Interviewer: The target is soluble cytochrome b562 from Escherichia coli: MAEELDESMQVLARNMSVLQSSMDKKELLEALDRMDDAVDESMKRLPESISPADEEGKNDYIKELQKLEKEIMLAKQKVLSGQLSDIPDSVNKMNKIRVEGHDKFR

The starting minibinder is: SIELEIENMLKFNFLAYKSYDVKDLERSEDEDEDNAVFEFTLVDEDGEEYDAKVKVNKENLFVKSLEIDGEDIDYRDVFSFIQ

The predicted pose of the binder on its target:
């Protein structure tokens, strides 16, 4: 449903603000876990801009979300290894994915 | 606190959106039954100020509407990751 995708997309954007503002390992890991769940939910649904018959558009959408999923995984590794000062770089990469997604799928 | 969480969310997303600063956040008494309302000032790169208002669901804090200078703006432009 469109409401469920909207909510998942807000969860993603909201938890990026936690990644930007927190230096607490537990808060960061919880935010990244919420983002993992939200990206998985986002992959189950198509934005309104993508026709169900548009296979190229569907593939591009999934690939973009897979980029995000990878950056979430890499950010988790940074937090678990105590490299919290590297998290702003992770947020920058996620923001680039966000800009690409807005350009492609709005 | 809810106010701090909302302030951090607003600051992050408006900075990402058009490099706006956010200041003067207040919770409005103009709430409805299901939603809280927050009023704040946006400041652009040139220092120009705009009155803004968001409506968020009280239970889950999802954004439901955005107004800037009294105009309804699609909140997804600011608060949604991809769509």
């Amino acid at each position: 449903m469109a409401e469920e995708l909207d909510e998942s997309m807000q969860v993603l954007a909201r938890n990026m603000s936690v990644l930007q503002s927190s230096m607490d390992k537990k808060e960061l890991l919880e935010a990244l876990d919420r983002m993992d769940d939200a990206v998985d939910e986002s992959m189950k649904r198509l934005p309104e801009s993508i026709s169900p018959a548009d296979e190229e558009g569907k593939n591009d959408y999934i690939k973009e979300l897979q980029k995000l999923e990878k950056e979430i995984m890499l950010a988790k590794q940074k937090v678990l290894s105590g490299q919290l000062s590297d998290i702003p770089d992770s947020v920058n990469k996620m923001n680039k994915i966000r800009v690409e997604g807005h350009d492609k799928f709005r | 606190s809810i106010e701090l969480e909302i302030e951090n969310m607003l600051k992050f997303n408006f900075l990402a959106y058009k490099s706006y600063d956010v200041k003067d956040l207040e919770r409005s008494e103009d709430e409805d039954e299901d939603n809280a309302v927050f009023e704040f000032t946006l400041v652009d790169e040139d220092g120009e100020e705009y009155d803004a208002k968001v409506k968020v669901n009280k239970e889950n804090l999802f954004v439901k509407s955005l107004e800037i200078d009294g105009e309804d703006i699609d909140y997804r432009d600011v608060f949604s990751f991809i769509q």

All structures and binding outcomes here are computational estimates, not measurements.

In the first trial, is the binder weaker or stronger with N13Y, F62Y and F81Q?

Designer: Far weaker, by prediction. In the parent sequence, binder N13 hydrogen-bonds to target R98, F62 rests against target E7, Q10 and V11, and F81 fills a hydrophobic patch including target M9, L12, M16 and L68. The variant has no reliable pose. Polar glutamine may suit that patch poorly, but no change is isolated.

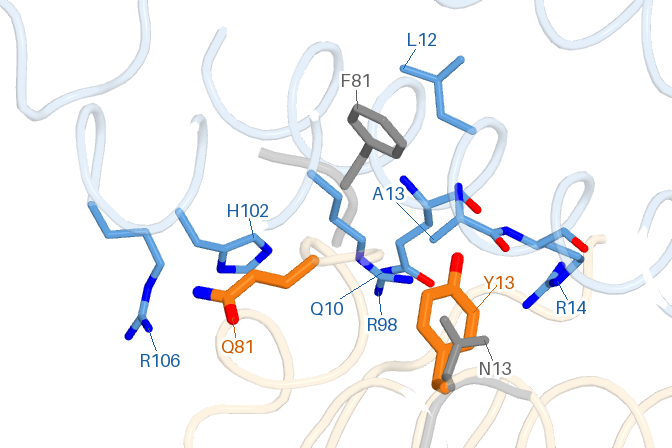
F81Q and N13Y overlaid on the parent pose near target L12, A13 and R98, with old side chains gray, new ones orange and target residues blue. Only one of the repeated predictions is pictured each time, with dashes for its possible hydrogen bonds; only those that persist from model to model count as bonds in the text.

Interviewer: Is V63H with S80M an upgrade over the parent sequence?

Designer: No, a large predicted downgrade. Both binder loop residues originally hydrogen-bond through their backbones, V63 to target Q10 and S80 to target R98 and H102. Larger side chains might disturb those loops, though no dependable pose shows how.

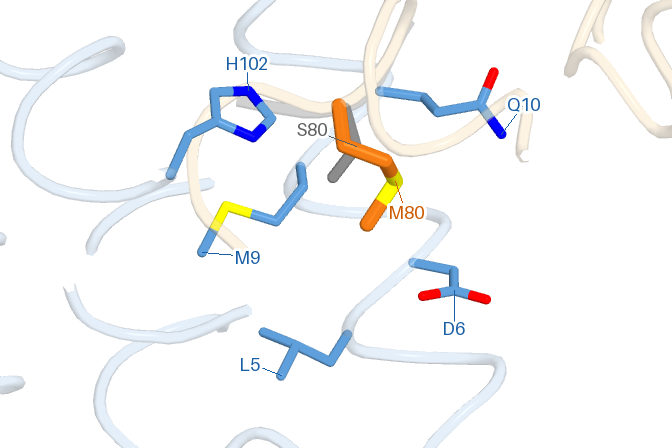
S80M near target D6, M9 and H102.

Interviewer: Does F81W give better affinity?

Designer: No, poorer predicted affinity. Tryptophan keeps the loop's backbone bonds to target M9 and H102 and most of the packing, trading target I97 for M94. I infer that the larger ring fits less comfortably.

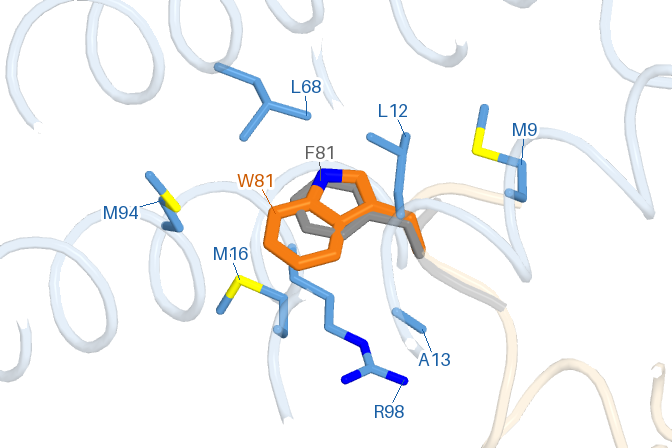
F81W among target M9, L12, M16 and M94.

Interviewer: Can I order F62L, V78A and F81P together without worrying about losing binding?

Designer: No, binding is expected to drop. Binder L62 loses target V11, and A78, in the second helix, loses the backbone bond to target R98. Proline at 81 reaches less of the hydrophobic patch and makes neither of phenylalanine's backbone bonds. Any of these losses could matter.

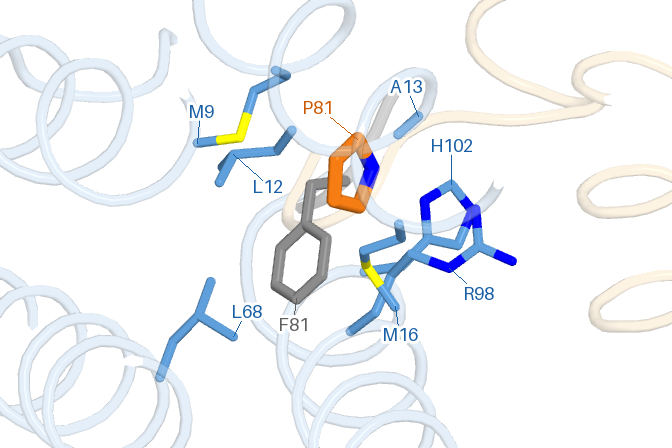
F81P near target M9, L12 and R98.

Interviewer: Does L61D with F81D undermine what the parent sequence does well?

Designer: Yes, it undermines predicted binding. Binder loop position 61 keeps its backbone bond to target R14. D81 gains a salt bridge to target R98 but abandons the hydrophobic patch, suggesting that a charge pair cannot replace that burial.

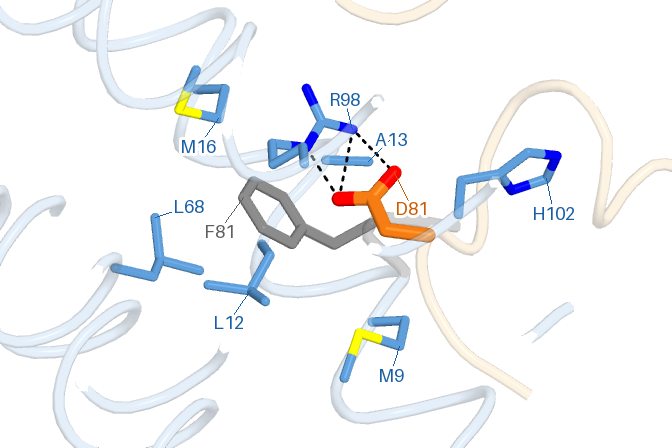
F81D near target M16, R98 and H102.

Interviewer: How would you categorise F12N: affinity-enhancing, reducing or neutral?

Designer: Affinity-neutral in the model, so the parent sequence stays. F12, in the binder's first helix, lies against target M16, S17, Q20 and V91. Asparagine retains only S17, so the ring's other contacts appear dispensable.

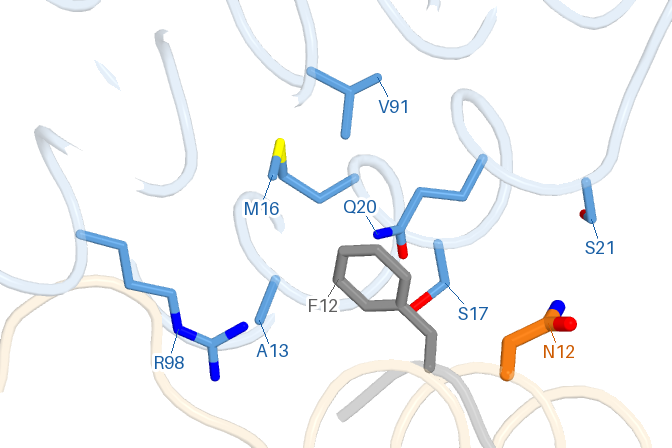
F12N near target M16, S17 and Q20.

Interviewer: Weaker or stronger with R76M, F81L and I82R?

Designer: Predicted to be far weaker, with no trustworthy pose. Binder R76 originally just grazes target D6 and H102, whereas I82 nestles among target M9, L65, G101 and F105. Burying arginine's charge there is plausibly costly, but the other changes may contribute.

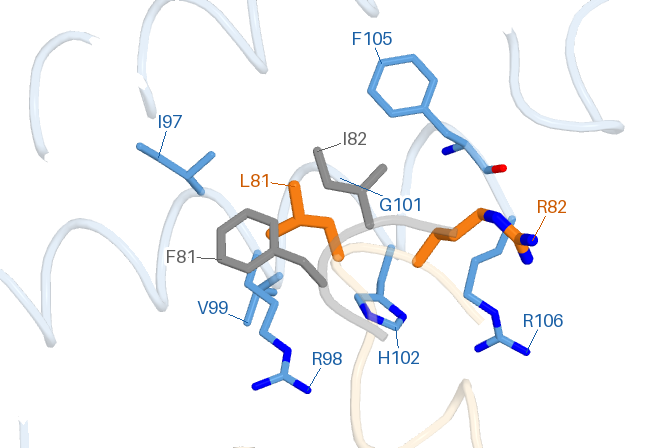
F81L and I82R overlaid on the parent pose near target R98, G101 and F105.

Interviewer: Is F62S with S80D an upgrade?

Designer: No, a computed downgrade. Serine only skims the target surface that the binder's F62 ring covers. D80 keeps its backbone bonds and touches target M9, but puts negative charge beside target D6. Lost packing and repulsion could both hurt, despite a new salt bridge from binder R76 to target E48.

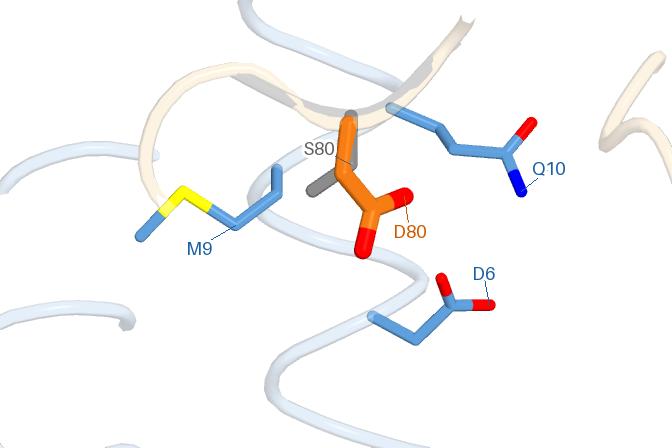
S80D near target D6, M9 and Q10.

Interviewer: Does pairing V63H with F81W improve affinity?

Designer: No, predicted affinity is much poorer, and the binder cannot be placed reliably. F81W alone does less damage, which points to histidine at 63, perhaps disturbing the backbone bond to target Q10.

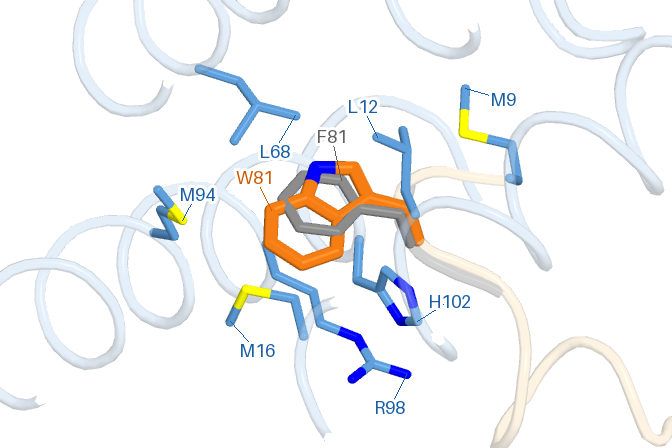
F81W near target L12, L68 and R98.

Interviewer: Can I order Q83W without risking binding?

Designer: No, modelled binding drops. The binder's terminal glutamine touches target L5, and tryptophan adds target P47 and E48. Meanwhile, binder F81 trades target I97 for A13 and M94. The contacts don't clearly explain the drop.

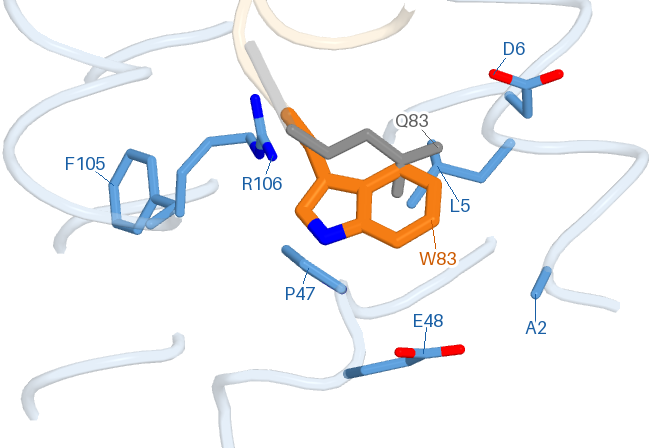
Q83W near target L5, P47 and E48.

Interviewer: Does I82Y undermine the parent sequence?

Designer: No, it keeps pace in predicted binding, though it isn't carried forward. Tyrosine preserves isoleucine's contacts, adds target E64, I97 and R98, and hydrogen-bonds to the I97 backbone. This site apparently has room for a ring without rewarding it.

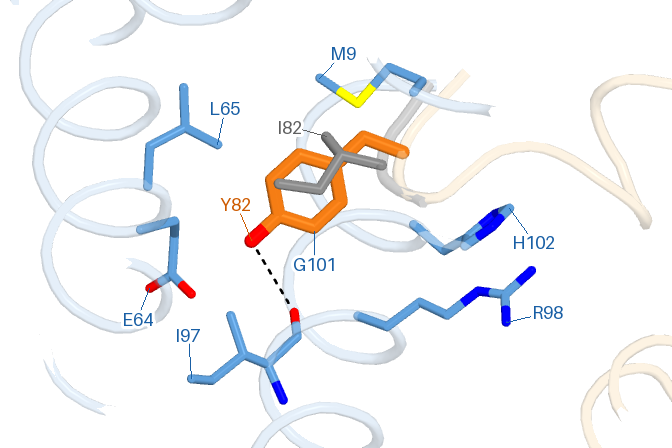
I82Y among target E64, L65, I97 and R98.

Interviewer: Which category does Q83Y fall into?

Designer: Affinity-reducing, by prediction. Tyrosine keeps target L5, adds target M9 and P47, and bonds to the target's E48 backbone. Binder F81 shifts its contacts just as with Q83W, so a terminal ring may unsettle the neighbouring loop.

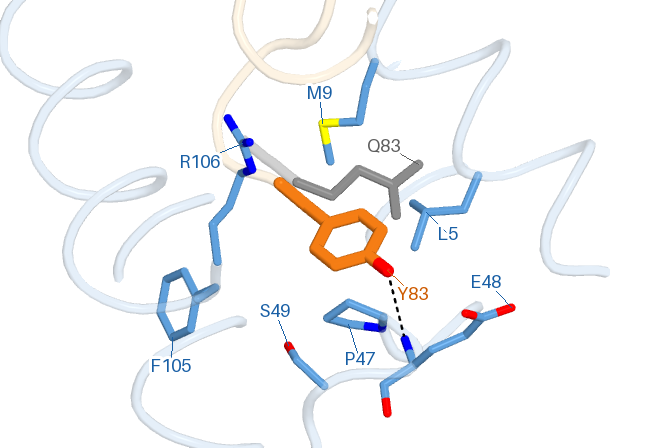
Q83Y near target L5, M9, P47 and E48.

Interviewer: Weaker or stronger with V78D?

Designer: Far weaker in the model, leaving no credible pose. Valine's bond to target R98 uses only its backbone, so I suspect the charged side chain disrupts the binder's own packing around its second helix.

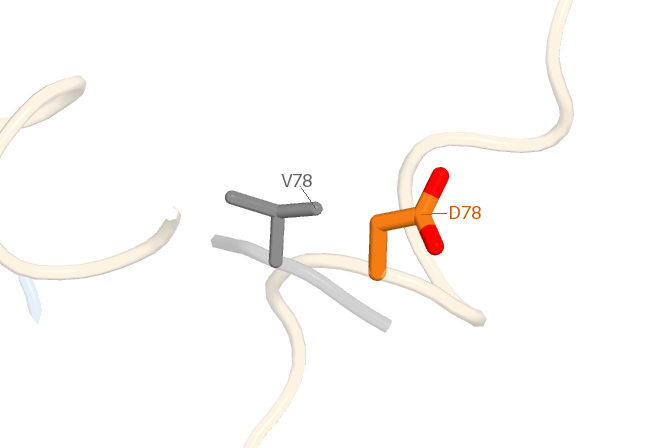
V78D, with no target residue close enough to draw.

Interviewer: Is F12Y with F81M an upgrade?

Designer: Yes, a predicted upgrade, and it becomes the parent sequence. Binder Y12 gives up target V91 and hydrogen-bonds to target N95. M81 keeps the backbone bonds and stays against target L12, M16, L68 and R98, exchanging M9 and I97 packing for A13 and M94. Binder I82 also gains a backbone bond with target H102. Flexible, nonpolar methionine may mould to the patch, but either change could be responsible.

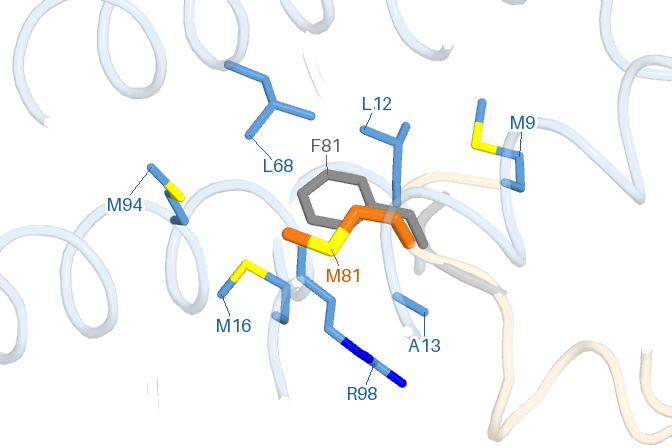
F81M among target L12, A13, M16 and M94.

Interviewer: Do A16V, L42V and S80N give better affinity than this new parent sequence has?

Designer: Yes, better computed affinity, and all are kept. Binder position 16, in the first helix, moves from target R98 to N95. N80 replaces serine's backbone bond to target H102 with packing against target R98, V99 and H102. Position 42, on a binder strand, has no persistent target contact before or after. Binder N13 and D77 gain hydrogen bonds to target A13 and H102 respectively, so the benefit may come from a broader resettling.

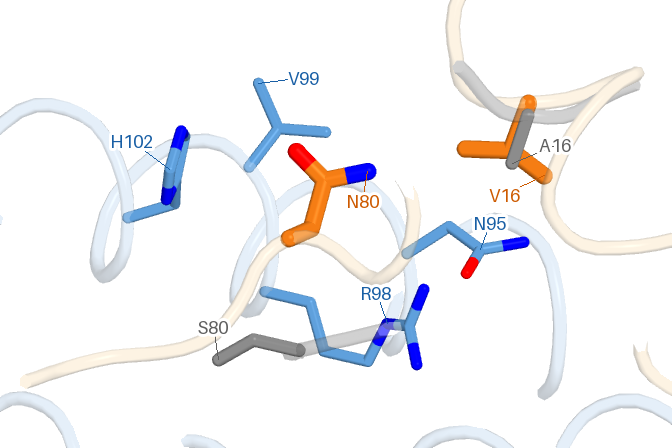
S80N and A16V near target N95, R98, V99 and H102, with the old binder overlaid on the new pose.

Interviewer: Can I order V78F without losing binding?

Designer: Yes, binding is expected to improve, and this becomes the parent sequence. Neither valine nor phenylalanine here touches the target consistently. Elsewhere, binder Y17 gains packing against target R98 and V99, and binder N13 against target A13, while Y12 loses target M16 and N95. The effect looks indirect, perhaps through the ring repacking the binder itself.

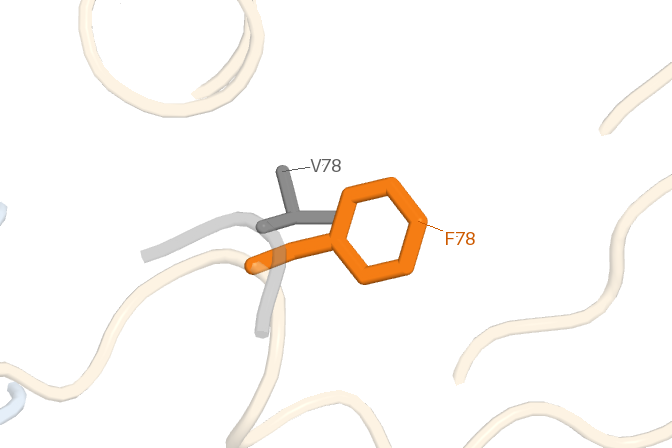
V78F, with no target residue close enough to draw.

Interviewer: Does N13K with V16M undermine the parent sequence?

Designer: Yes, it severely undermines predicted binding, and no reliable pose emerges. In the parent, binder N13 hydrogen-bonds to target R98 and the A13 backbone, while V16 leans on target N95. Lysine might repel that arginine, or methionine might crowd the interface.

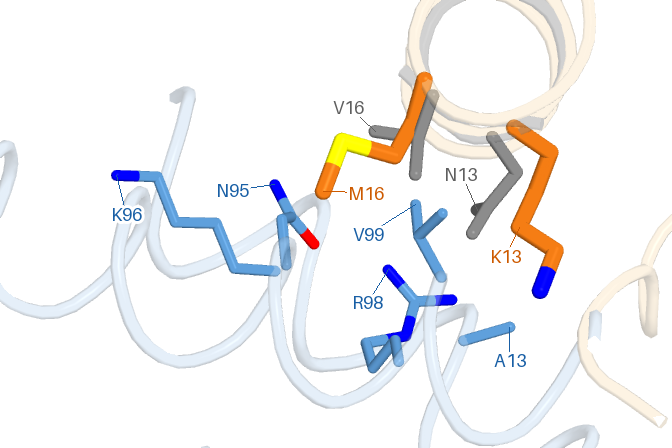
N13K and V16M overlaid on the parent pose near target A13, N95 and R98.

Interviewer: Which design is best overall?

Designer: The one carrying F12Y, A16V, L42V, V78F, S80N and F81M, predicted to bind far better than the start, with a confidently modelled interface: SIELEIENMLKYNFLVYKSYDVKDLERSEDEDEDNAVFEFTVVDEDGEEYDAKVKVNKENLFVKSLEIDGEDIDYRDFFNMIQ

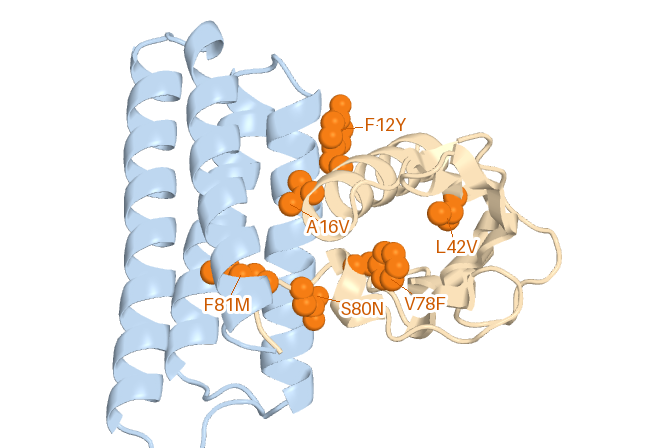
The final complex, with the target pale blue, the binder pale orange and changed side chains as orange spheres.

Interviewer: What does this target want from a binder?

Designer: The predictions favor a terminal loop that sets nonpolar side chains against the target's helices and hydrogen-bonds through its backbone. In the final model, binder M81 contacts target L12, L65, I97, R98 and G101, while I82 covers target L5, M9, P47, Y61 and F105. Methionine or phenylalanine suits 81, and isoleucine or tyrosine suits 82. Their neighbours do well neutral and polar: N80 now hydrogen-bonds to target D6, and Q83 pairs backbones with target E48 and F105.

Beyond that loop, the favored binder keeps F62 against target E7, Q10 and V11, N13 bonded to target R98, and D77 paired with target R106. Binder position 78 prefers a large hydrophobic residue despite lacking steady target contact, while 12 is tolerant.

The predictions argue against tryptophan at binder position 81, tryptophan or tyrosine at 83, and aspartate at 78. Histidine at 63, smaller residues at 62, replacements for N13 and charges at 80 to 82 also look risky, though they appear only alongside other changes.